User: The target is the THD domain of human CD40 ligand: IAAHVISEASSKTTSVLQWAEKGYYTMSNNLVTLENGKQLTVKRQGLYYIYAQVTFCSNREASSQAPFIASLCLKSPGRFERILLRAANTHSSAKPCGQQSIHLGGVFELQPGASVFVNVTDPSQVSHGTGFTSFGLLKL
The starting design is a 64-residue minibinder: MTLAELARQIEQNFGEVDREMTRREREVQASGSEEDEKRVYEDLERKMIEAIEKLIRLIEEYHS
Where does it sit?

Model: Its two helices lie across target strands bearing Tyr49, Tyr51, Gln53 and His103. One end meets the target's hydrophobic Leu47, Leu138 and Leu140, and the other reaches target loops around Gln99 and Gly131. Nothing here comes from an assay; all structures and effects on binding are a model's predictions.

User: With the start as the incumbent, does Ile49Met make a better or a worse predicted binder?

Model: Neither; it is predicted to stay comparable, so the incumbent remains. On helix 2, isoleucine rests against target Tyr24, whereas the more flexible methionine reaches target His4. One packing contact seems to substitute for the other.

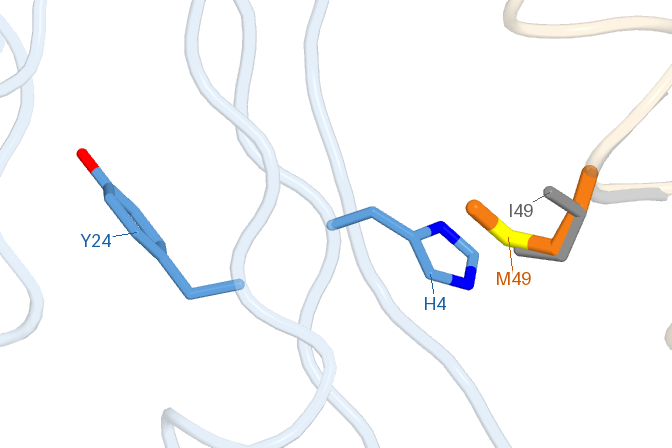
Ile49Met is shown near target His4 and Tyr24, with the old side chain gray, the new one orange and target residues blue. These views use one predicted model apiece and draw its polar contacts as dashes; only those that persist from model to model count as bonds in the text.

User: Claim: the Ile49Trp variant and the incumbent are expected to bind about equally. True or false?

Model: True, about equally in the prediction, so isoleucine stays. The large ring trades target Tyr24 for His4 and Tyr25, while binder Glu45 loses its hydrogen bond to the backbone of target Gly131. This position appears to accept various hydrophobic shapes without rewarding bulk.

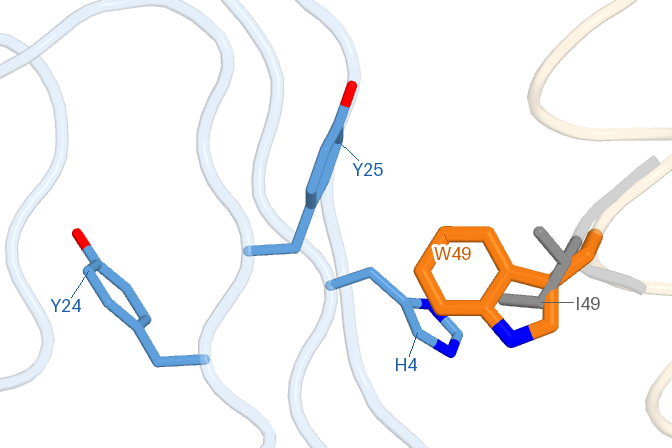
Ile49Trp is shown with target His4, Tyr24 and Tyr25.

User: Would Asp18Thr, Glu25Gln and Glu45Thr together count as affinity-maturing in the model?

Model: No, predicted affinity stays flat, and the incumbent stands. The binder shifts, and position 25 on helix 1 leaves target Ser101 to hydrogen-bond with the backbone of target Gly131 and Phe132. Binder Thr45 bonds to target Thr130, while binder Thr18 only grazes target His103. The new bonds may offset lost packing near the start of helix 1.

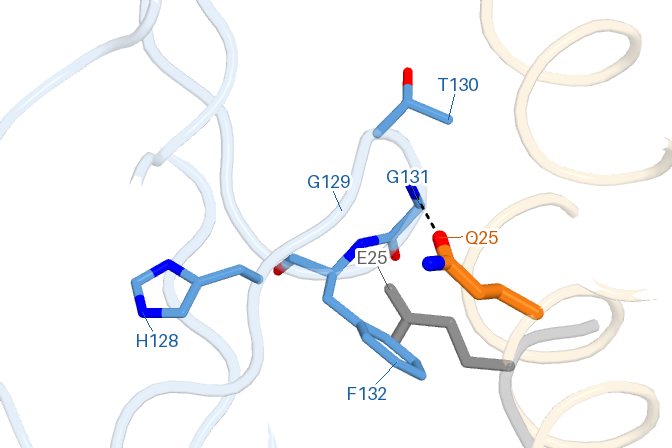
Glu25Gln is shown beside target His128 through Phe132, with the old binder laid onto the new pose.

User: Give me a call on Met21Thr, Tyr41Thr and Ile56Tyr: keep, cut, or indifferent?

Model: Cut; predicted binding worsens greatly. In the incumbent, Met21 touches target Gln53 and Ser101, Tyr41 meets target Thr55, Gln99 and Phe132, and Ile56 meets target Tyr25 and Leu138. The variant cannot be placed reliably. Shrinking two packing residues and enlarging another could spoil the fit, but no single mutation can be blamed.

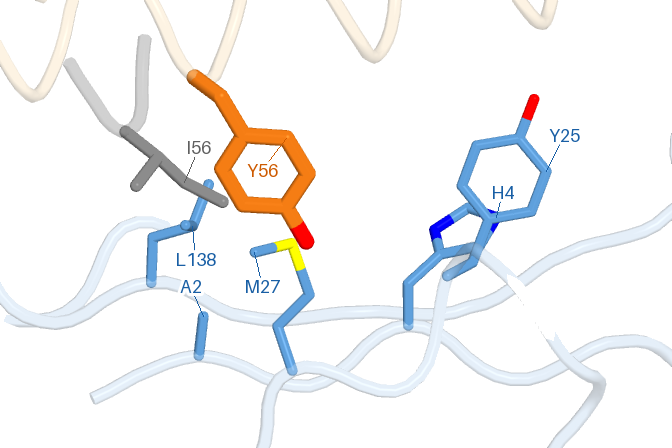
Ile56Tyr is shown with target Tyr25, Met27 and Leu138.

User: Say Asp18Glu, Tyr41Phe and Glu53Arg go into the binder. Predicted gain, loss, or no real change?

Model: A predicted loss, so they are dropped. Binder Glu18 still meets target His103, and binder Phe41 keeps the tyrosine's packing partners. On helix 2, Arg53 gives up glutamate's contact with target Tyr25, and Glu42 and Glu45 lose contacts around target Thr130 and Gly131. Similar losses occur in neutral trials, so the cause is unclear.

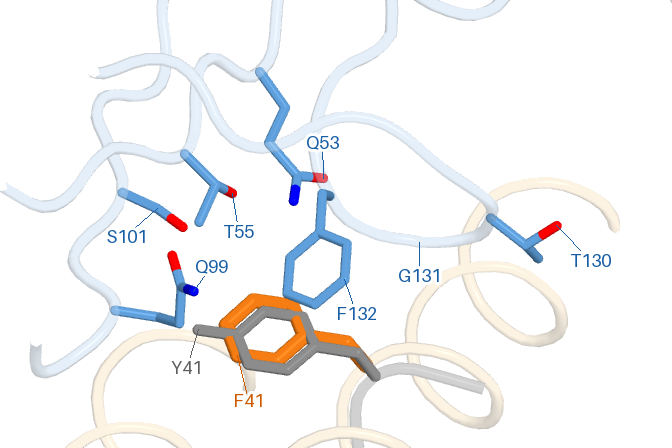
Tyr41Phe is shown with target Thr55, Gln99, Gly131 and Phe132.

User: Does the Glu11Ser variant retain less predicted affinity than the incumbent?

Model: Yes, it is computed to retain slightly less, so glutamate stays. On helix 1 it skims target Tyr49 and Gly106, while serine skims only Tyr49. The cost may be indirect, since binder Ile10 leaves target Leu140 and binder Glu25 and Glu45 lose hydrogen bonds to the target backbone.

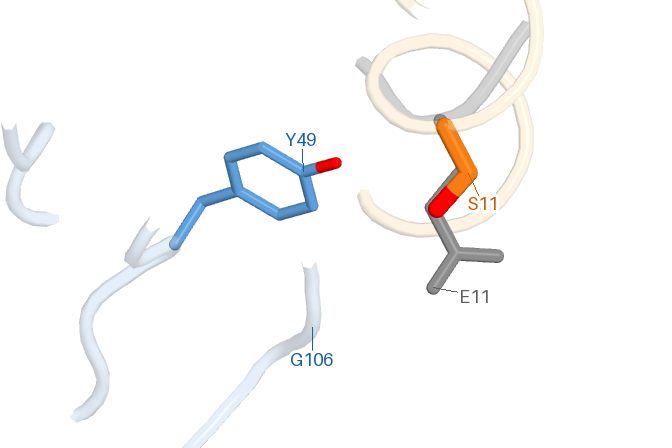
Glu11Ser is shown with target Tyr49 and Gly106.

User: In the next trial, does Arg19Ala make the modelled binder better or worse?

Model: Neither; predicted binding is comparable, and the incumbent is unchanged. Neither side chain at this helix 1 position makes a lasting contact with the target, which probably explains why removing the charge matters little.

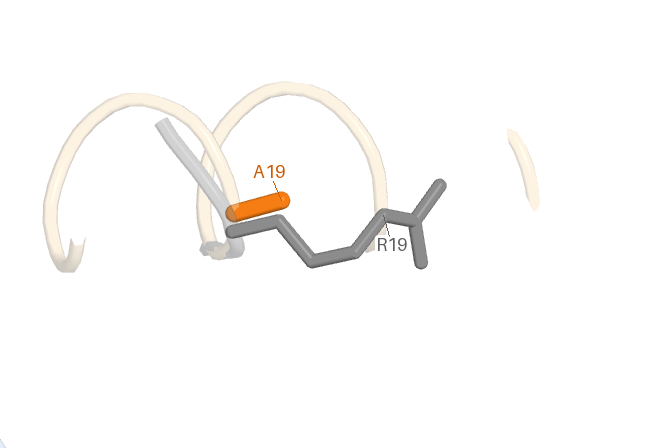
Arg19Ala is shown with no target residue close enough to draw.

User: Claim: a variant with Asp18Asn, Tyr41Glu and Glu45Gln matches the incumbent in predicted binding. True or false?

Model: False; it is predicted to bind far worse and is discarded. The original residues contact target His103, Phe132 and Gly131, among others, but no dependable placement emerges for the variant. Both severe losses so far remove the ring at binder position 41, suggesting that its packing matters, although other mutations accompany it each time.

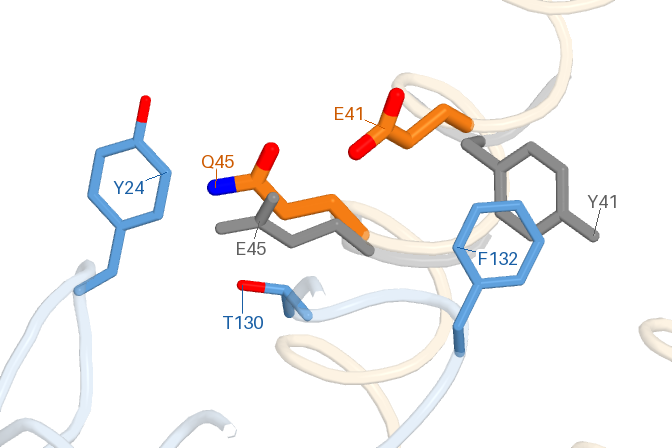
Tyr41Glu and Glu45Gln are shown with target Tyr24, Thr130 and Phe132, with the old binder laid onto the new pose.

User: Would Glu11Trp, Asp18His and Glu25His be expected to mature affinity?

Model: No, they slightly erode predicted affinity and are left out. Binder His18 hydrogen-bonds to target Gln53 and His103, but binder Trp11 makes only glancing contact. Binder His25 exchanges bonds with target Ser101 for one to the Gly131 backbone, and binder Met21 loses its packing. The added bonds apparently do not repay what is displaced.

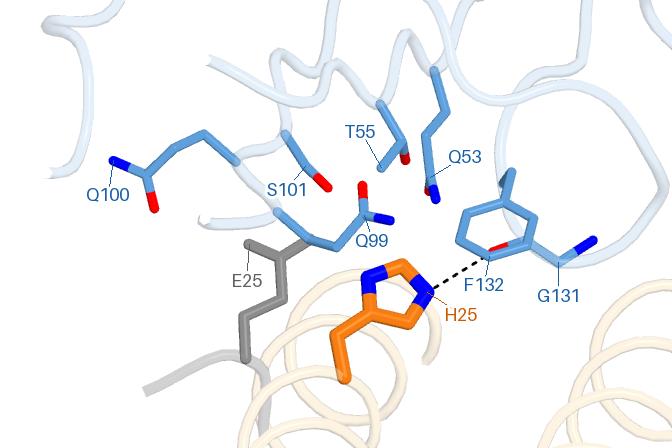
Glu25His is shown with target Thr55, Ser101, Gly131 and Phe132.

User: What is the call on Val17Tyr, Asp18Ala and Gln29Asn: keep, cut, or indifferent?

Model: Keep; predicted binding improves greatly, making this the incumbent. All three sit on helix 1. Where valine has no stable contact, Tyr17 reaches out to hydrogen-bond with target Gln53 and lie against His103. Binder Ala18 still touches target His103, perhaps avoiding the cost of burying a charge. Binder Asn29 preserves the bond to the backbone of target Gln99 and adds contact with Ala94. The trial does not separate their contributions.

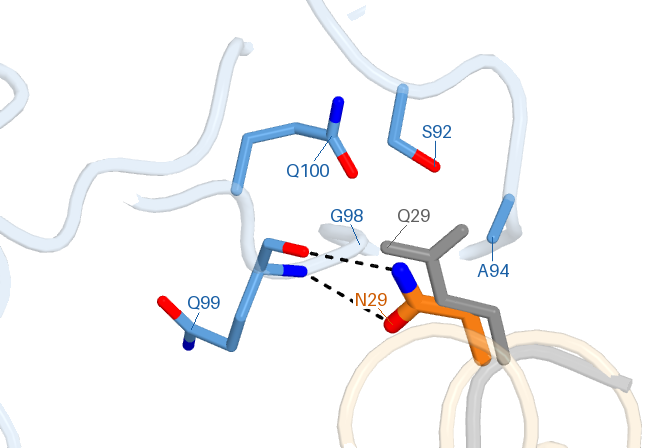
Gln29Asn is shown with target Ala94, Gly98 and Gln99.

User: Suppose the binder takes Phe14Arg, Tyr17Asn and Met21Ala. Gain, loss, or no real change in computed binding?

Model: No real change is predicted, so none is adopted. Binder Arg14 keeps target Tyr49 but swaps Tyr51 for Gly105. Binder Asn17 loses the bond to target Gln53, and binder Ala21 hardly reaches the target. The contacts do not explain the tie, which cautions against treating binder Tyr17 as indispensable.

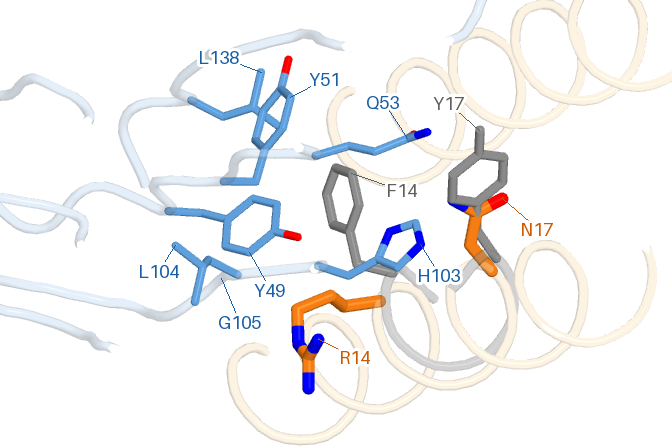
Phe14Arg and Tyr17Asn are shown with target Tyr49, Tyr51, Gln53 and His103.

User: Is Ser33Thr expected to leave less affinity than the incumbent has?

Model: No, predicted affinity is about the same, and serine stays. The position lies in the loop between the binder's helices, where neither residue engages the target, so an extra methyl group presumably has little to act on.

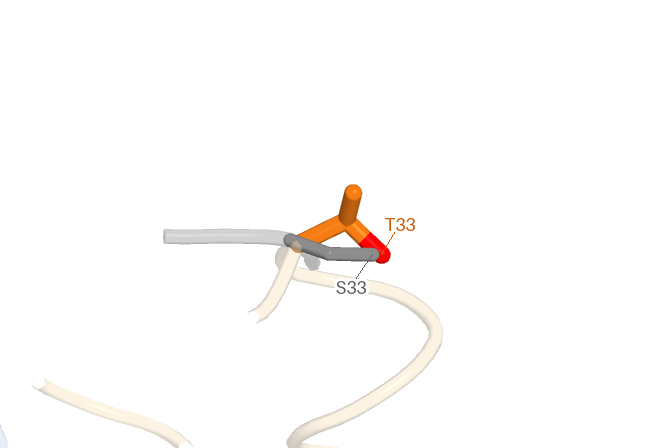
Ser33Thr is shown with no target residue near enough to include.

User: Assess Glu11Met: a better or a worse binder in the prediction?

Model: Neither; it is modelled as comparable and is not carried forward. In this incumbent Glu11 leans on target Tyr49, and methionine does likewise. Given serine's slight cost earlier, a long, flexible side chain may matter more here than charge.

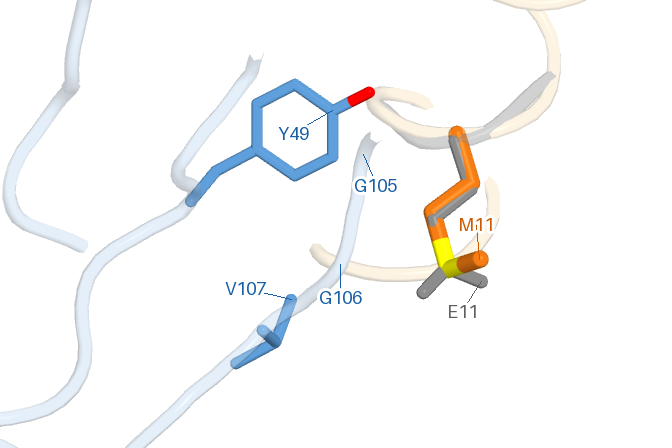
Glu11Met is shown with target Tyr49 and Gly105 through Val107.

User: Claim: Glu11Ala, Asn29Val and Val40Leu together leave predicted binding about equal. True or false?

Model: False; the variant is expected to bind far worse, so the incumbent holds. Binder Ala11 loses target Tyr49, and binder position 40, on helix 2, has no regular target partner either way. Binder Val29 lacks the amide that bonds to the backbone of target Gln99. Loosening helix 1 at two distant points is a plausible cause.

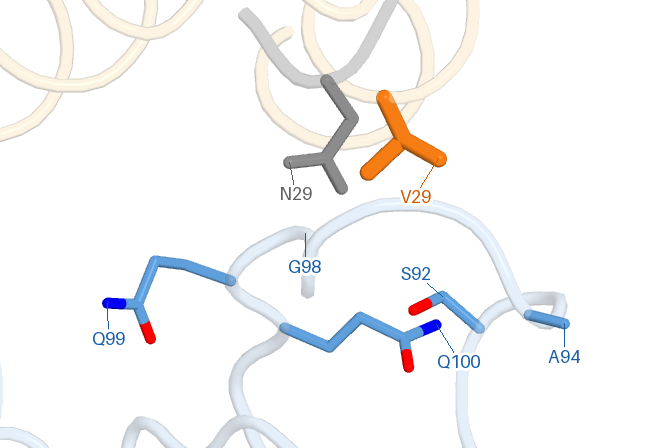
Asn29Val is shown with target Ala94, Gly98 and Gln99.

User: Would the model treat Arg19Ala, Met48Leu and Glu61Asp as affinity-maturing?

Model: Yes, predicted affinity matures slightly, and this becomes the incumbent. On helix 2, Leu48 settles against target His4, which methionine only brushes. Binder positions 19 and 61 remain without steady partners. Elsewhere, binder Asn29 bonds to target Gln100, and binder Glu45 regains the backbone of target Gly131. Leucine's fit may help, but it is not tried alone.

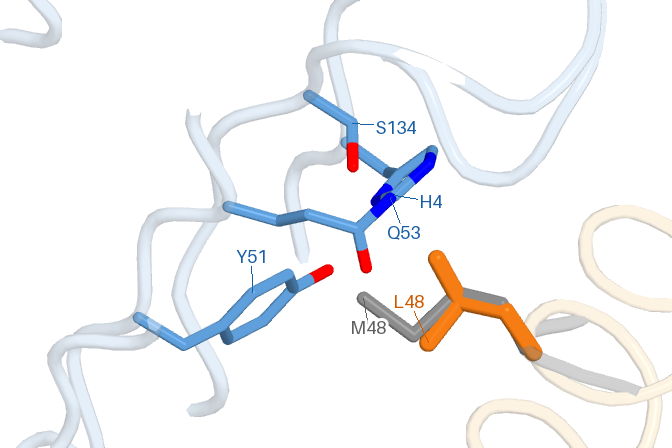
Met48Leu is shown with target His4, Tyr51, Gln53 and Ser134.

User: Keep, cut, or indifferent on Tyr17Val, Glu53Arg and His63Arg?

Model: Cut; modelled binding worsens. Binder Val17 cannot make tyrosine's bond to target Gln53, and binder position 53 stays marginal. At the end of helix 2, Arg63 keeps contact with target Leu140 and bonds to its backbone, but brings a positive charge near target Lys139. Repulsion and the lost bond could both contribute.

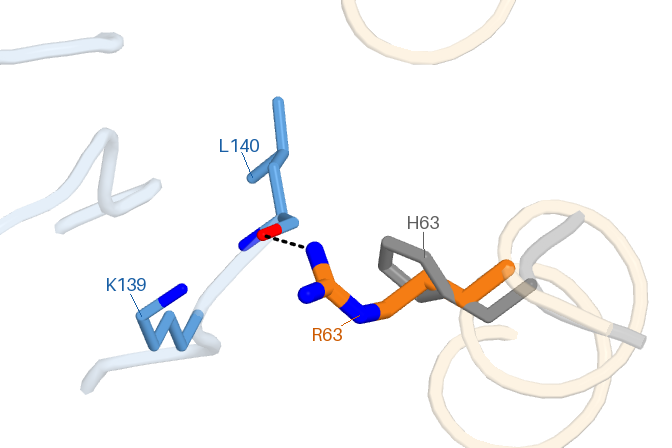
His63Arg is shown with target Lys139 and Leu140.

User: Say Thr22Ser, Glu25Gln and His63Asn are introduced. Expected gain, loss, or no real change?

Model: No real change in predicted binding, so the incumbent continues. Binder Gln25 preserves the hydrogen bonds to target Ser101, suggesting that they need no negative charge. Position 22 on helix 1 stays peripheral, and binder Asn63 largely withdraws from target Leu140 at no evident net cost.

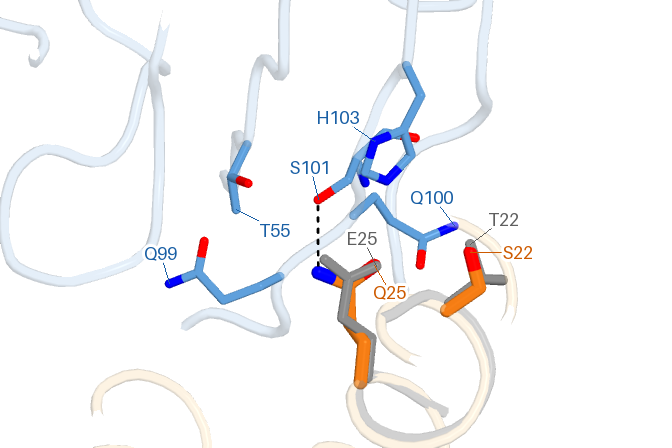
Glu25Gln and Thr22Ser are shown with target Gln99, Gln100, Ser101 and His103.

User: Does the Phe14Trp variant hold less computed affinity than the incumbent?

Model: No, it is predicted to hold about the same, and phenylalanine stays. Both rings extend from helix 1 onto target Tyr49 and Tyr51. That aromatic patch seems to have room for tryptophan but little extra to offer it.

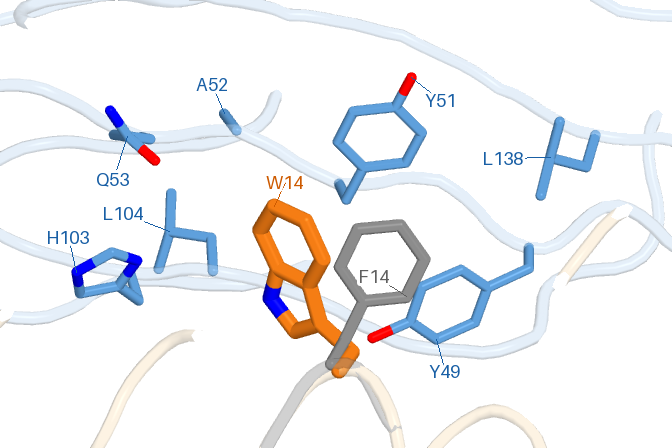
Phe14Trp is shown with target Tyr49, Tyr51 and His103.

User: Does Leu55Ser turn this into a better or a worse predicted binder?

Model: A better binder, by prediction, and it becomes the incumbent. Leucine on helix 2 presses against target Leu138, which serine scarcely reaches, so the local contact does not explain the gain. Elsewhere, binder Glu11, Phe14 and Tyr17 gain packing with target Val107, Leu138 and Gln53, respectively, while binder Met21 and Leu48 lose target His103 and His4. The smaller residue may let helix 1 settle more favorably.

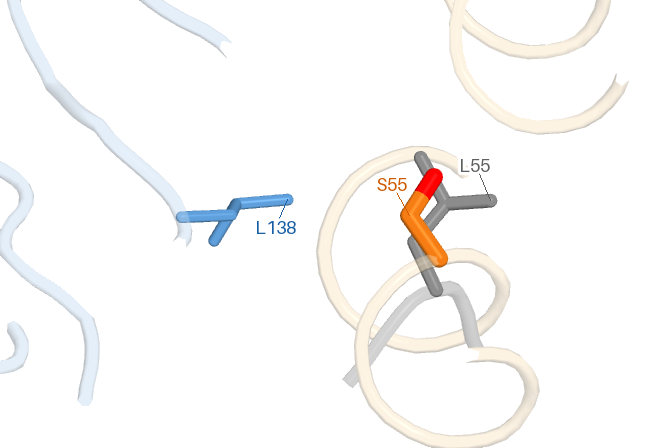
Leu55Ser is shown with target Leu138.

User: Which design ranks best overall?

Model: The best is this incumbent: MTLAELARQIEQNFGEYAAEMTRREREVNASGSEEDEKRVYEDLERKLIEAIEKSIRLIEDYHS
It carries Val17Tyr, Asp18Ala, Arg19Ala, Gln29Asn, Met48Leu, Leu55Ser and Glu61Asp. It is predicted to bind far better than the start, with a confidently modelled interface.

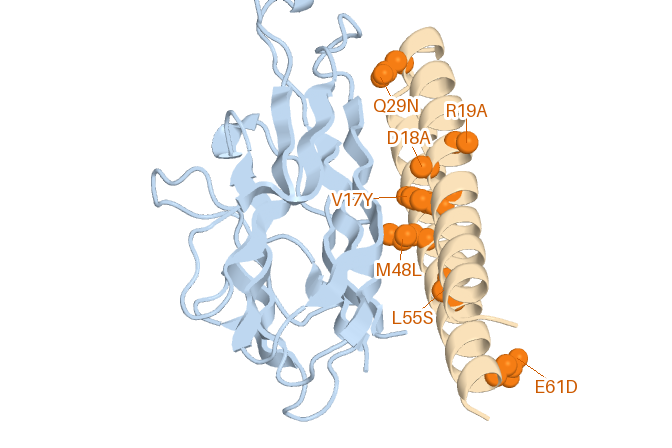
The final complex is shown with the target pale blue, the binder pale orange and side chains that differ from the start as orange spheres.

User: What does this target want from a binder?

Model: The predictions favor hydrophobic packing at one end and hydrogen bonding at the other. Binder Leu3, Leu6, Ile10, Ile56 and Ile59 cover the target's leucines, while binder Phe14 and Ile52 meet its strand tyrosines, though most of these positions are never varied. Toward the target's loops, the favored binder has glutamate or glutamine at 25 for target Ser101, an amide at 29 for the backbone of target Gln99, and tyrosine at 41 against target Phe132.

The largest predicted gain comes from binder Tyr17, Ala18 and Asn29 as a set, and serine in place of leucine at 55 helps on its own. Binder position 11 seems to prefer a long, flexible side chain, while 14 and 49 tolerate extra bulk without benefit. The predictions disfavor combinations that remove the ring at 41, remove the amide at 29, or place arginine at 53 or 63, although none of those mutations is tried alone.